# Amino acid replacements in a nanobody against a BrnT family toxin

The target is a BrnT family toxin from Cyanophyceae.

Target sequence: MFPLQKEAEMVFFDPLAIHDLDPGCITEERFIAVGMGNMGSLLVVIYTLRGEVIRLISARRATKQERKTYEKGI

Starting nanobody, numbered sequentially rather than by an antibody scheme: EVQLVESGGGLVQTGDSLRLSCAASGSISRIIIMAWFRQAPGKQRELVARVISNGSTNYADFAKVRFTISRDTAKQTVYLQMSSLRPEDTAVYYCAVTVFRGTYWGQGTQVTVSS

A model of the two together, with the target as the first chain:
């Protein structure tokens, strides 16, 4: 379990989270989510489907530019 | 739990079009990905197309030109428009819906394309 994993899981319950394909990985399909964690931080979460289950790969706090993109989708 | 109902399959001729529908119902967590897969006799199940919750789509190479995935978010329904059908498209087509905890599968709808 990586340090932000529990907070990152809460992104998947943010109804405003933005999900997309991760353009930076061509060797496997990865996805990116931008959404709110439970402690009020906007996070960027990278995930994949392992079999039929979402597997979180990494999470970090969003940059100012990523926050602007999230806020425009609101 | 989530229930998925596919419809729109059938027997058609080469060159015809079909539109498949899949409606999701039940106690649904936020849907993140909706997808169509297919499985021909004797072959492994393969992805046809996905739509991500932001509207982005992703297609298998064989589907990129002839098939279009779309969704109606209000009805929690995903569609697959299939055009210029060929005998090699004959398969059972399955709807899949992914939420955080896992993926739900429909029972499948048969598409048969005759010469």
């Amino acid at each position: 379990m990586f340090p932000l994993q529990k907070e990152a899981e809460m992104v998947f319950f943010d109804p405003l989270a933005i999900h997309d394909l991760d353009p930076g990985c061509i060797t496997e399909e990865r996805f990116i989510a931008v959404g709110m964690g439970n402690m009020g931080s906007l996070l960027v979460v990278i995930y994949t489907l392992r079999g039929e289950v979402i597997r979180l790969i990494s999470a970090r706090r969003a940059t100012k530019q990523e926050r602007k993109t999230y806020e425009k989708g609101i | 739990e989530v229930q998925l109902v596919e419809s729109g399959g059938g027997l058609v001729q080469t060159g015809d079009s079909l539109r498949l529908s899949c409606a999701a119902s039940g106690s649904i967590s936020r849907i993140i990905i909706m997808a169509w897969f297919r499985q021909a006799p004797g072959k492994q199940r393969e992805l046809v197309a996905r739509v991500i919750s932001n509207g982005s789509t992703n297609y298998a190479d064989f589907a990129k030109v002839r098939f279009t995935i779309s969704r109606d978010t209000a009805k929690q329904t995903v569609y697959l428009q299939m055009s210029s059908l060929r005998p090699e498209d004959t398969a059972v087509y399955y709807c899949a819906v992914t939420v955080f905890r896992g993926t739900y599968w429909g029972q499948g709808t048969q598409v048969t394309v005759s010469s």

All structures here are computed models, and the binding outcomes drawn from them are predictions, not measurements.

## Arg30→Tyr/Val99→Thr

In the nanobody's CDR1, Arg30 hydrogen-bonds to the backbone of target Asp14 and Ala17 and rests against Pro15, while Val99 in CDR3 grazes target Ile54. What happens when they become tyrosine and threonine?

Predicted affinity is lower, so the starting design remains the reference, the best design so far. The variant cannot be placed reliably on the target, leaving no contacts to show which replacement is responsible.

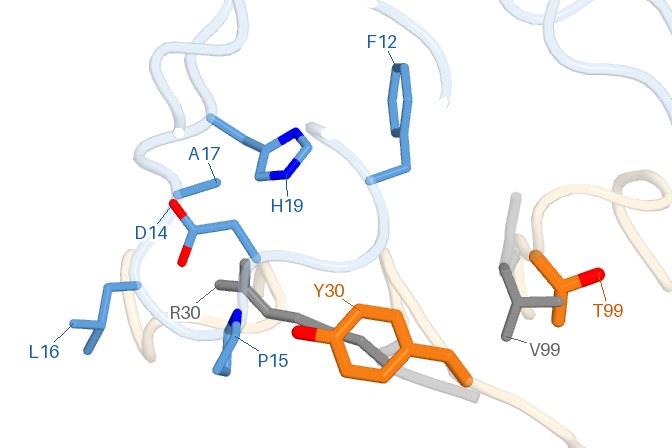
Arg30→Tyr/Val99→Thr, with old side chains in gray, new ones in orange, and target residues including Asp14, Pro15 and Ala17 in blue. The close-ups each come from a single predicted structure, whose polar contacts are dashed; a bond that most other predictions lack is treated as absent in the text.

## Ser56→Arg

Ser56 in CDR2 forms a hydrogen bond with target Asp20. How does a long, positively charged arginine fare in its place?

This variant is predicted to bind far better and becomes the reference. Arg56 makes a salt bridge with Asp20 and lies against target Leu21, and nanobody Ile28 now meets target Phe13. Arginine's reach and charge plausibly suit this strand, where an acidic residue adjoins a hydrophobic one.

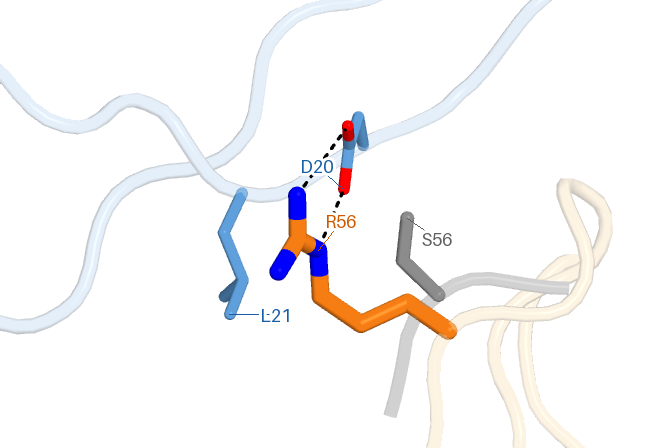
Ser56→Arg beside target Asp20 and Leu21.

## Phe100→Ile

The ring of Phe100 in CDR3 sits against Glu9, Phe12 and Phe13 on a target helix. Can isoleucine do the same job?

Here the replacement is predicted to be very harmful, and phenylalanine stays. Modelling yields no dependable binding arrangement. This version of the nanobody may rely on the broad ring to settle against the helix.

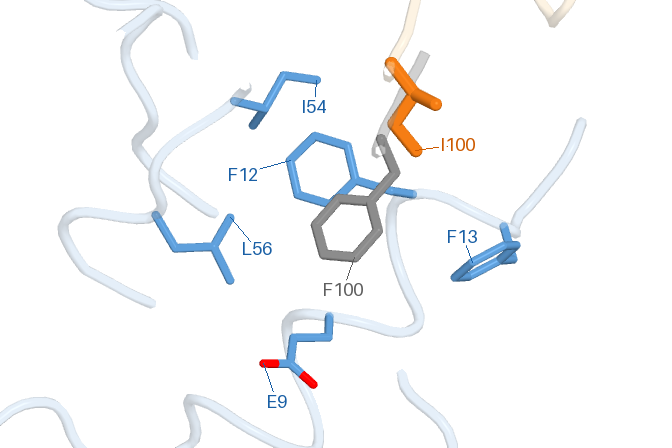
Phe100→Ile with target Glu9, Phe12, Phe13, Ile54 and Leu56.

## Ile33→Met/Ile52→Asp/Val99→Leu

Ile33 in CDR1 touches target Phe31, Ile52 in CDR2 touches target His19 and Leu21, and Val99 skims target Ile54. What do methionine, aspartate and leucine do at these positions?

Predicted affinity is much lower, and the reference stands. The variant's position on the target is uncertain. Aspartate is a reasonable suspect, since it brings a negative charge to a largely hydrophobic patch near target Asp20, but its effect cannot be separated from the other two.

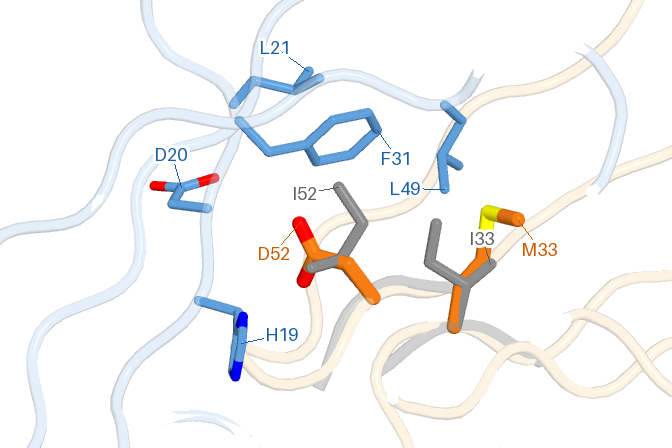
Ile52→Asp and Ile33→Met laid onto the earlier design's pose, near target His19, Asp20, Leu21, Phe31 and Leu49.

## Arg56→Ile/Thr103→Ser

Nanobody Arg56 pairs with target Asp20 and touches Leu21, while Thr103 in CDR3 hydrogen-bonds to the backbone of target Glu52. What if they become isoleucine and serine?

The pair is predicted to be harmless but no improvement, so it is not kept. Ile56 only brushes target His19, Asp20 and Leu21, and Ser103 touches Glu52 without the hydrogen bonds. New contacts may compensate: nanobody Ile32, Ile33 and Phe37 reach target Ile54, Leu49 and Glu52, respectively. The salt bridge at position 56 thus appears dispensable in this setting.

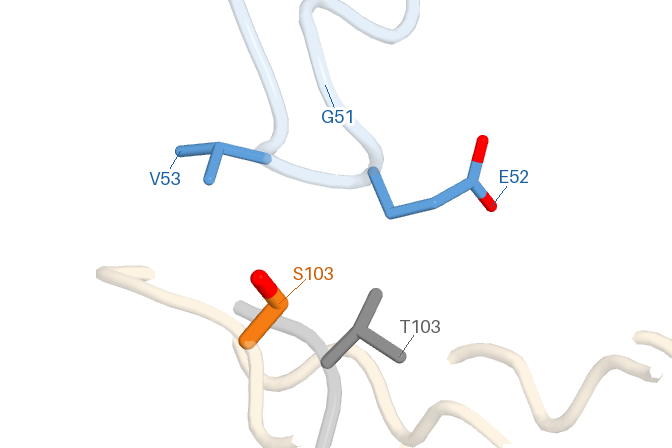
Thr103→Ser next to target Gly51, Glu52 and Val53.

## Arg30→Pro/Ile33→Phe

In the reference, Arg30 hydrogen-bonds to the target backbone at Phe12, Pro15 and Ala17, and Ile33 contacts target Phe31. How does CDR1 respond to proline and phenylalanine?

Together they are predicted to be helpful, and both enter the reference. Pro30 gives up the hydrogen bonds and nestles against target Phe13 and Pro15, while Phe33 spans target Phe31, Tyr47 and Leu49. Wider hydrophobic contact probably outweighs the lost bonds, though neither replacement can be credited alone.

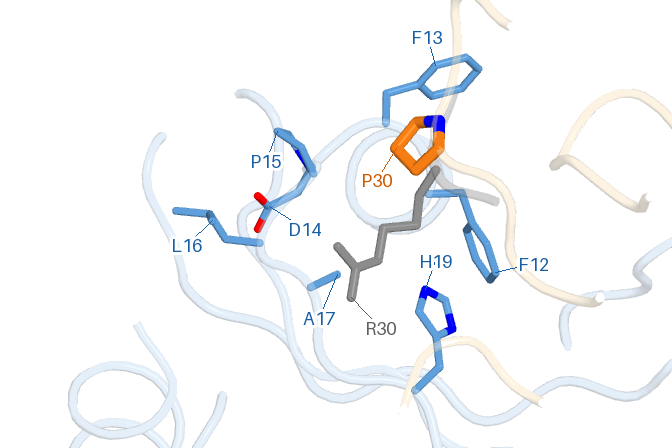
Arg30→Pro with the target stretch from Phe12 to Ala17, and His19.

## Asn54→Pro/Gly102→Ala

Asn54 in CDR2 hydrogen-bonds to target Asp20 and the backbone of His19, whereas Gly102 in CDR3 hardly reaches target Glu52. What follows from proline at 54 and alanine at 102?

The variant is predicted to bind worse and is set aside. Pro54 has no lasting contact with the target, and Ala102 is as peripheral as the glycine. The likelier cause is proline's inability to donate hydrogen bonds, although alanine may contribute.

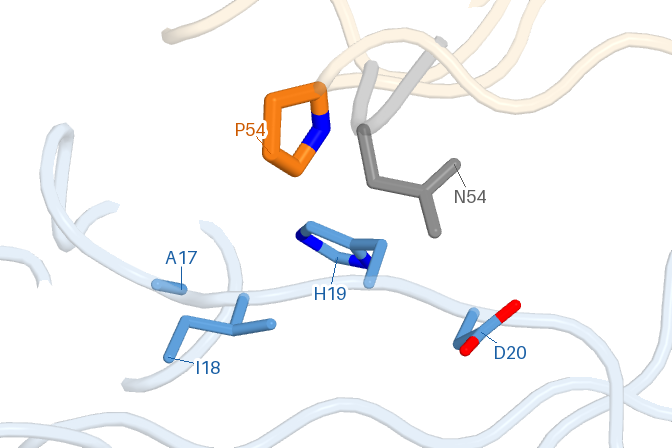
Asn54→Pro alongside target Ala17, Ile18, His19 and Asp20.

## Ile52→Leu/Phe100→Ile

Nanobody Ile52 now lies against target His19, Asp20, Leu21 and Phe31, and Phe100 against target Glu9, Phe12, Phe13 and Ile54. How do leucine and isoleucine, both still hydrophobic, compare?

They give a far lower predicted affinity, leaving the reference unchanged. Leu52 loses touch with Leu21, and Ile100 with Glu9. Loosening two patches at once may be costly, but these modest losses do not fully explain so large a drop.

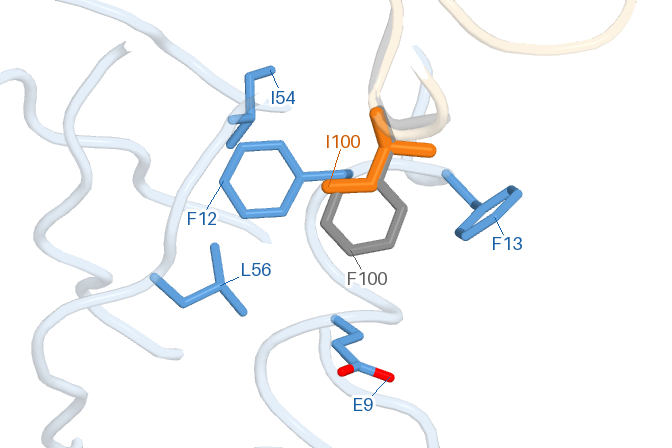
Phe100→Ile among target Glu9, Phe12, Phe13, Ile54 and Leu56.

## Ser29→Ile/Ile52→Leu/Arg101→Tyr

Ser29 in CDR1 touches target Phe13, Ile52 sits between the target's His19–Leu21 strand and Phe31, and Arg101 in CDR3 has no consistent partner. What comes of isoleucine, leucine and tyrosine here?

The combination is predicted to be harmful and is not adopted. Ile29 and Tyr101 both meet Phe13, and Leu52 again misses Leu21. Nanobody Ile32 gains target Tyr47 and Ile54, but Asn54 fits less closely against His19 and Phe100 loses Ile54. The replacements may shift the loops at the expense of established contacts.

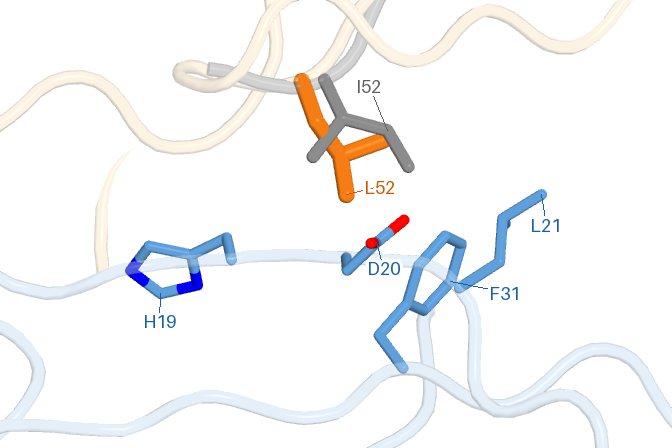
Ile52→Leu with target His19, Asp20, Leu21 and Phe31.

## Ser29→Ile/Asn58→Lys/Val99→Thr

Nanobody Ser29 contacts target Phe13, while Asn58 in CDR2 and Val99 make only glancing contact with target Glu29 and Ile54, respectively. What changes with isoleucine, lysine and threonine?

Predicted affinity is higher, making this variant the reference. Lys58 forms a salt bridge with Glu29, Ile29 offers Phe13 a more hydrophobic partner, and Thr99 stays marginal. Nanobody Arg50 also regains contact with target Phe31. The new charge pair is an attractive explanation, but no variant tests it separately.

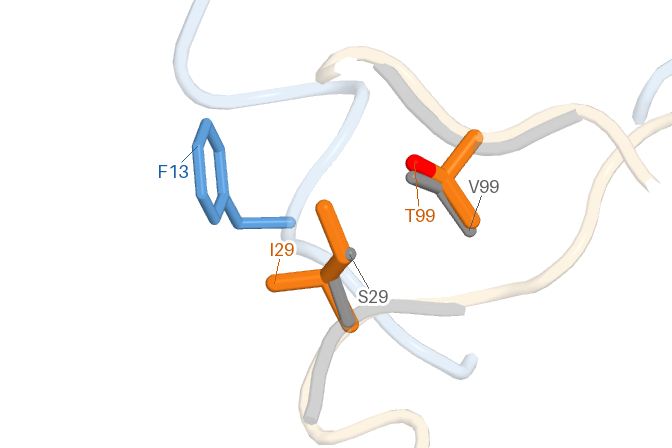
Ser29→Ile and Val99→Thr, shown with target Phe13.

## Phe100→Ile

In this reference, Phe100 reaches target Glu9, Phe12, Phe13, Ile54 and Leu56. What does isoleucine do on this background?

This time it is predicted to be harmless, though without a gain, so Phe100 is retained. Ile100 holds on to Phe12, Phe13 and Ile54, while nanobody Ile32 trades target Phe12 for Ile54. The same replacement was very harmful in the earlier prediction, which suggests that contacts acquired since then reduce dependence on the ring.

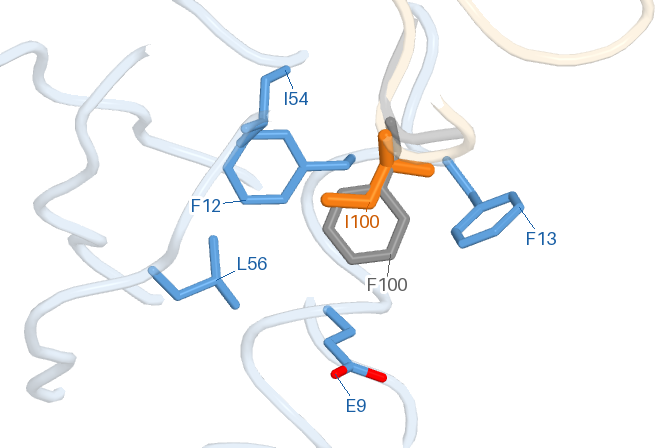
Phe100→Ile facing target Glu9, Phe12, Phe13, Ile54 and Leu56.

## Asn54→Asp

Nanobody Asn54 still hydrogen-bonds to target Asp20 and the His19 backbone. How does aspartate, similar in shape but negatively charged, perform?

The variant is predicted to bind far worse, and asparagine stays. No trustworthy complex emerges, so the reason must be inferred. Aspartate lacks the amide that lets asparagine's side chain donate hydrogen bonds, and its charge would probably repel Asp20.

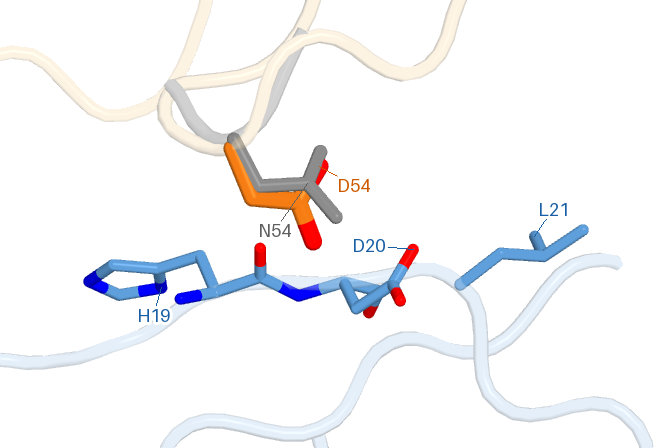
Asn54→Asp laid onto the earlier design's pose, beside target His19, Asp20 and Leu21.

## Phe100→Tyr

Nanobody Phe100 lies among hydrophobic target residues, with Glu9 also in contact. Does adding a hydroxyl to the ring matter?

Predicted affinity is about the same, and the reference is kept. Tyr100 preserves the ring's contacts and adds a hydrogen bond to Glu9. That bond may merely repay the cost of taking both polar groups away from water.

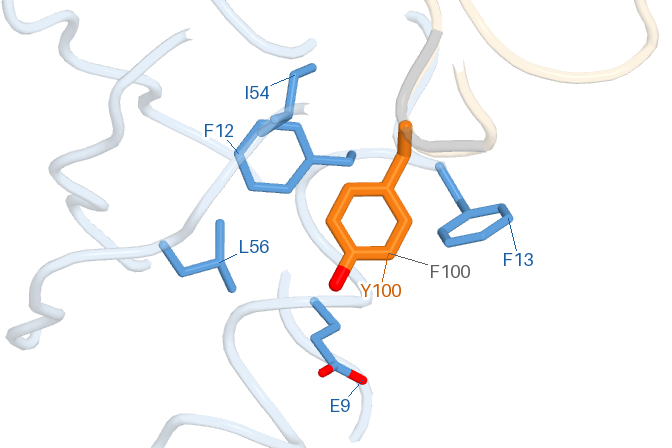
Phe100→Tyr with target Glu9, Phe12, Phe13, Ile54 and Leu56.

## Ile52→Leu

The reference's Ile52 touches target His19, Asp20 and Phe31. What does leucine do as the only replacement?

It leaves predicted binding essentially unchanged and is not carried forward. Leu52 keeps the same partners, with some reshuffling around nanobody Ile32 and Arg50. Unlike in the earlier leucine variants, position 52 has no contact with target Leu21 to lose, which may help explain the tolerance.

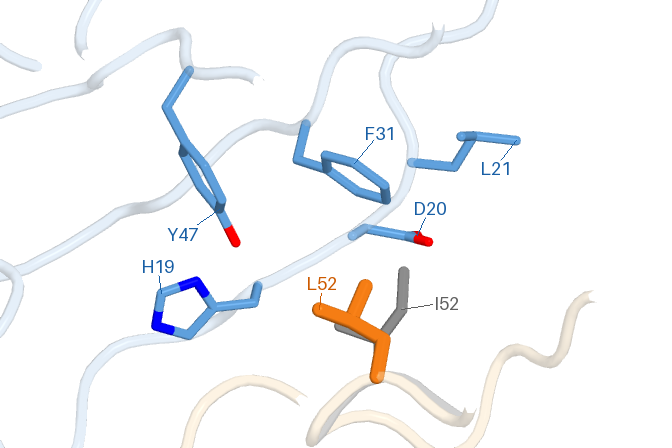
Ile52→Leu near target His19, Asp20, Leu21, Phe31 and Tyr47.

## Arg56→Lys

Nanobody Arg56 forms a salt bridge with target Asp20 and leans on Leu21. How does lysine compare?

The exchange is predicted to be harmless, with no advantage, so arginine remains. Lys56 keeps the salt bridge but not the Leu21 contact, and nanobody Ile52 slips away from Asp20. Either long, positive side chain appears to suit this spot.

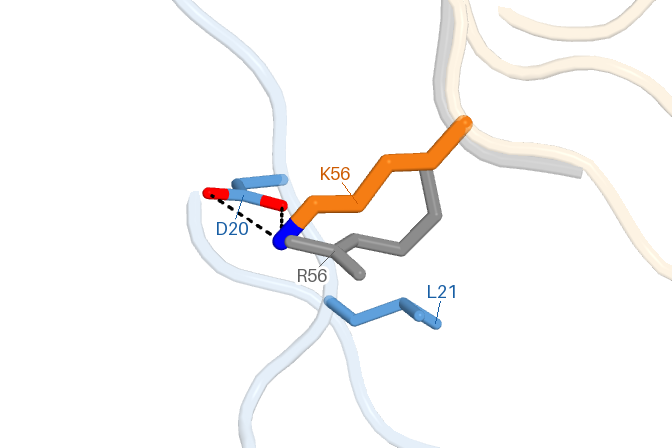
Arg56→Lys next to target Asp20 and Leu21.

## Arg101→Gln

Nanobody Arg101 just grazes target Phe13. What is the effect of an uncharged glutamine?

The variant is predicted to bind about as well, and the reference holds. Gln101 makes no persistent target contact, so there was probably little to lose at this edge of the interface.

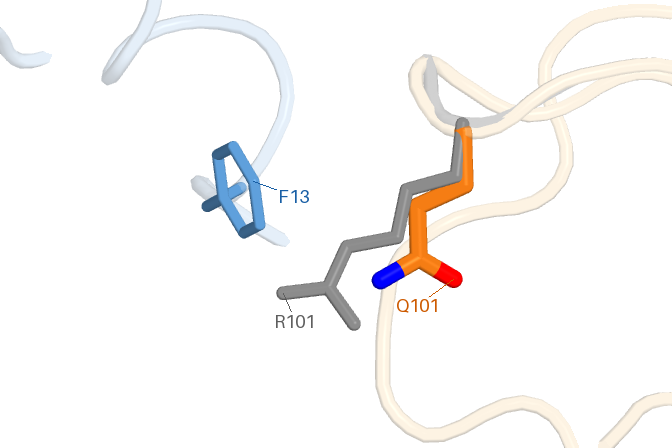
Arg101→Gln with target Phe13.

## What does this target want from a binder?

The best design carries Ser29→Ile/Arg30→Pro/Ile33→Phe/Ser56→Arg/Asn58→Lys/Val99→Thr. It is predicted to bind far better than the starting nanobody, and its interface is modelled with confidence.

Final sequence: EVQLVESGGGLVQTGDSLRLSCAASGSIIPIIFMAWFRQAPGKQRELVARVISNGRTKYADFAKVRFTISRDTAKQTVYLQMSSLRPEDTAVYYCAVTTFRGTYWGQGTQVTVSS

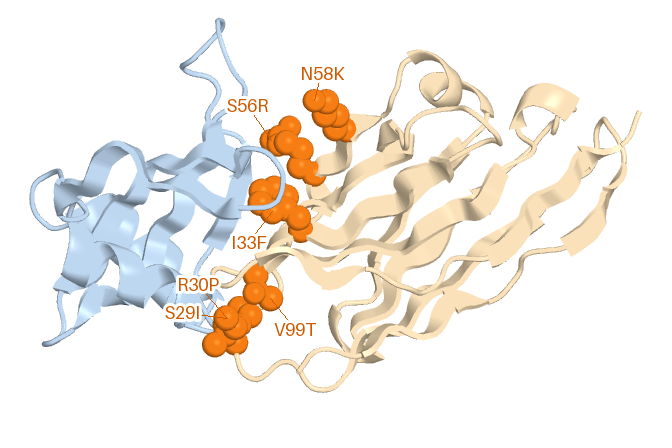
The final complex, with the target in pale blue, the nanobody in pale orange, and side chains that differ from the start as orange spheres.

The predictions favor hydrophobic side chains in CDR1. Ile29 and Pro30 cover target Phe13, Pro30 also meets Pro15, Ile32 lies against target Phe12 and His19, and aromatic Phe33 spans target Phe31, Tyr47 and Leu49.

In CDR2, they favor complementing the target's acidic residues. Neutral Asn54 hydrogen-bonds to target His19 and Asp20, arginine or lysine at 56 pairs with Asp20, and Arg50 and Lys58 pair with target Glu29. Position 52 suits isoleucine, or leucine in the final background.

In CDR3, phenylalanine or tyrosine at 100 covers the target helix and nearby Ile54 and Leu56. Thr98 also touches Ile54, while Thr103 and framework Trp105 hydrogen-bond to target Glu52. Positions 99, 101 and 102 contribute little direct contact.

The clearest thing to avoid is aspartate at 54. Proline at 54 and aspartate at 52 are also suspect, though each appears only in combination. Shrinking Phe100 to isoleucine is risky, since the predictions tolerate it only once the rest of the interface has improved.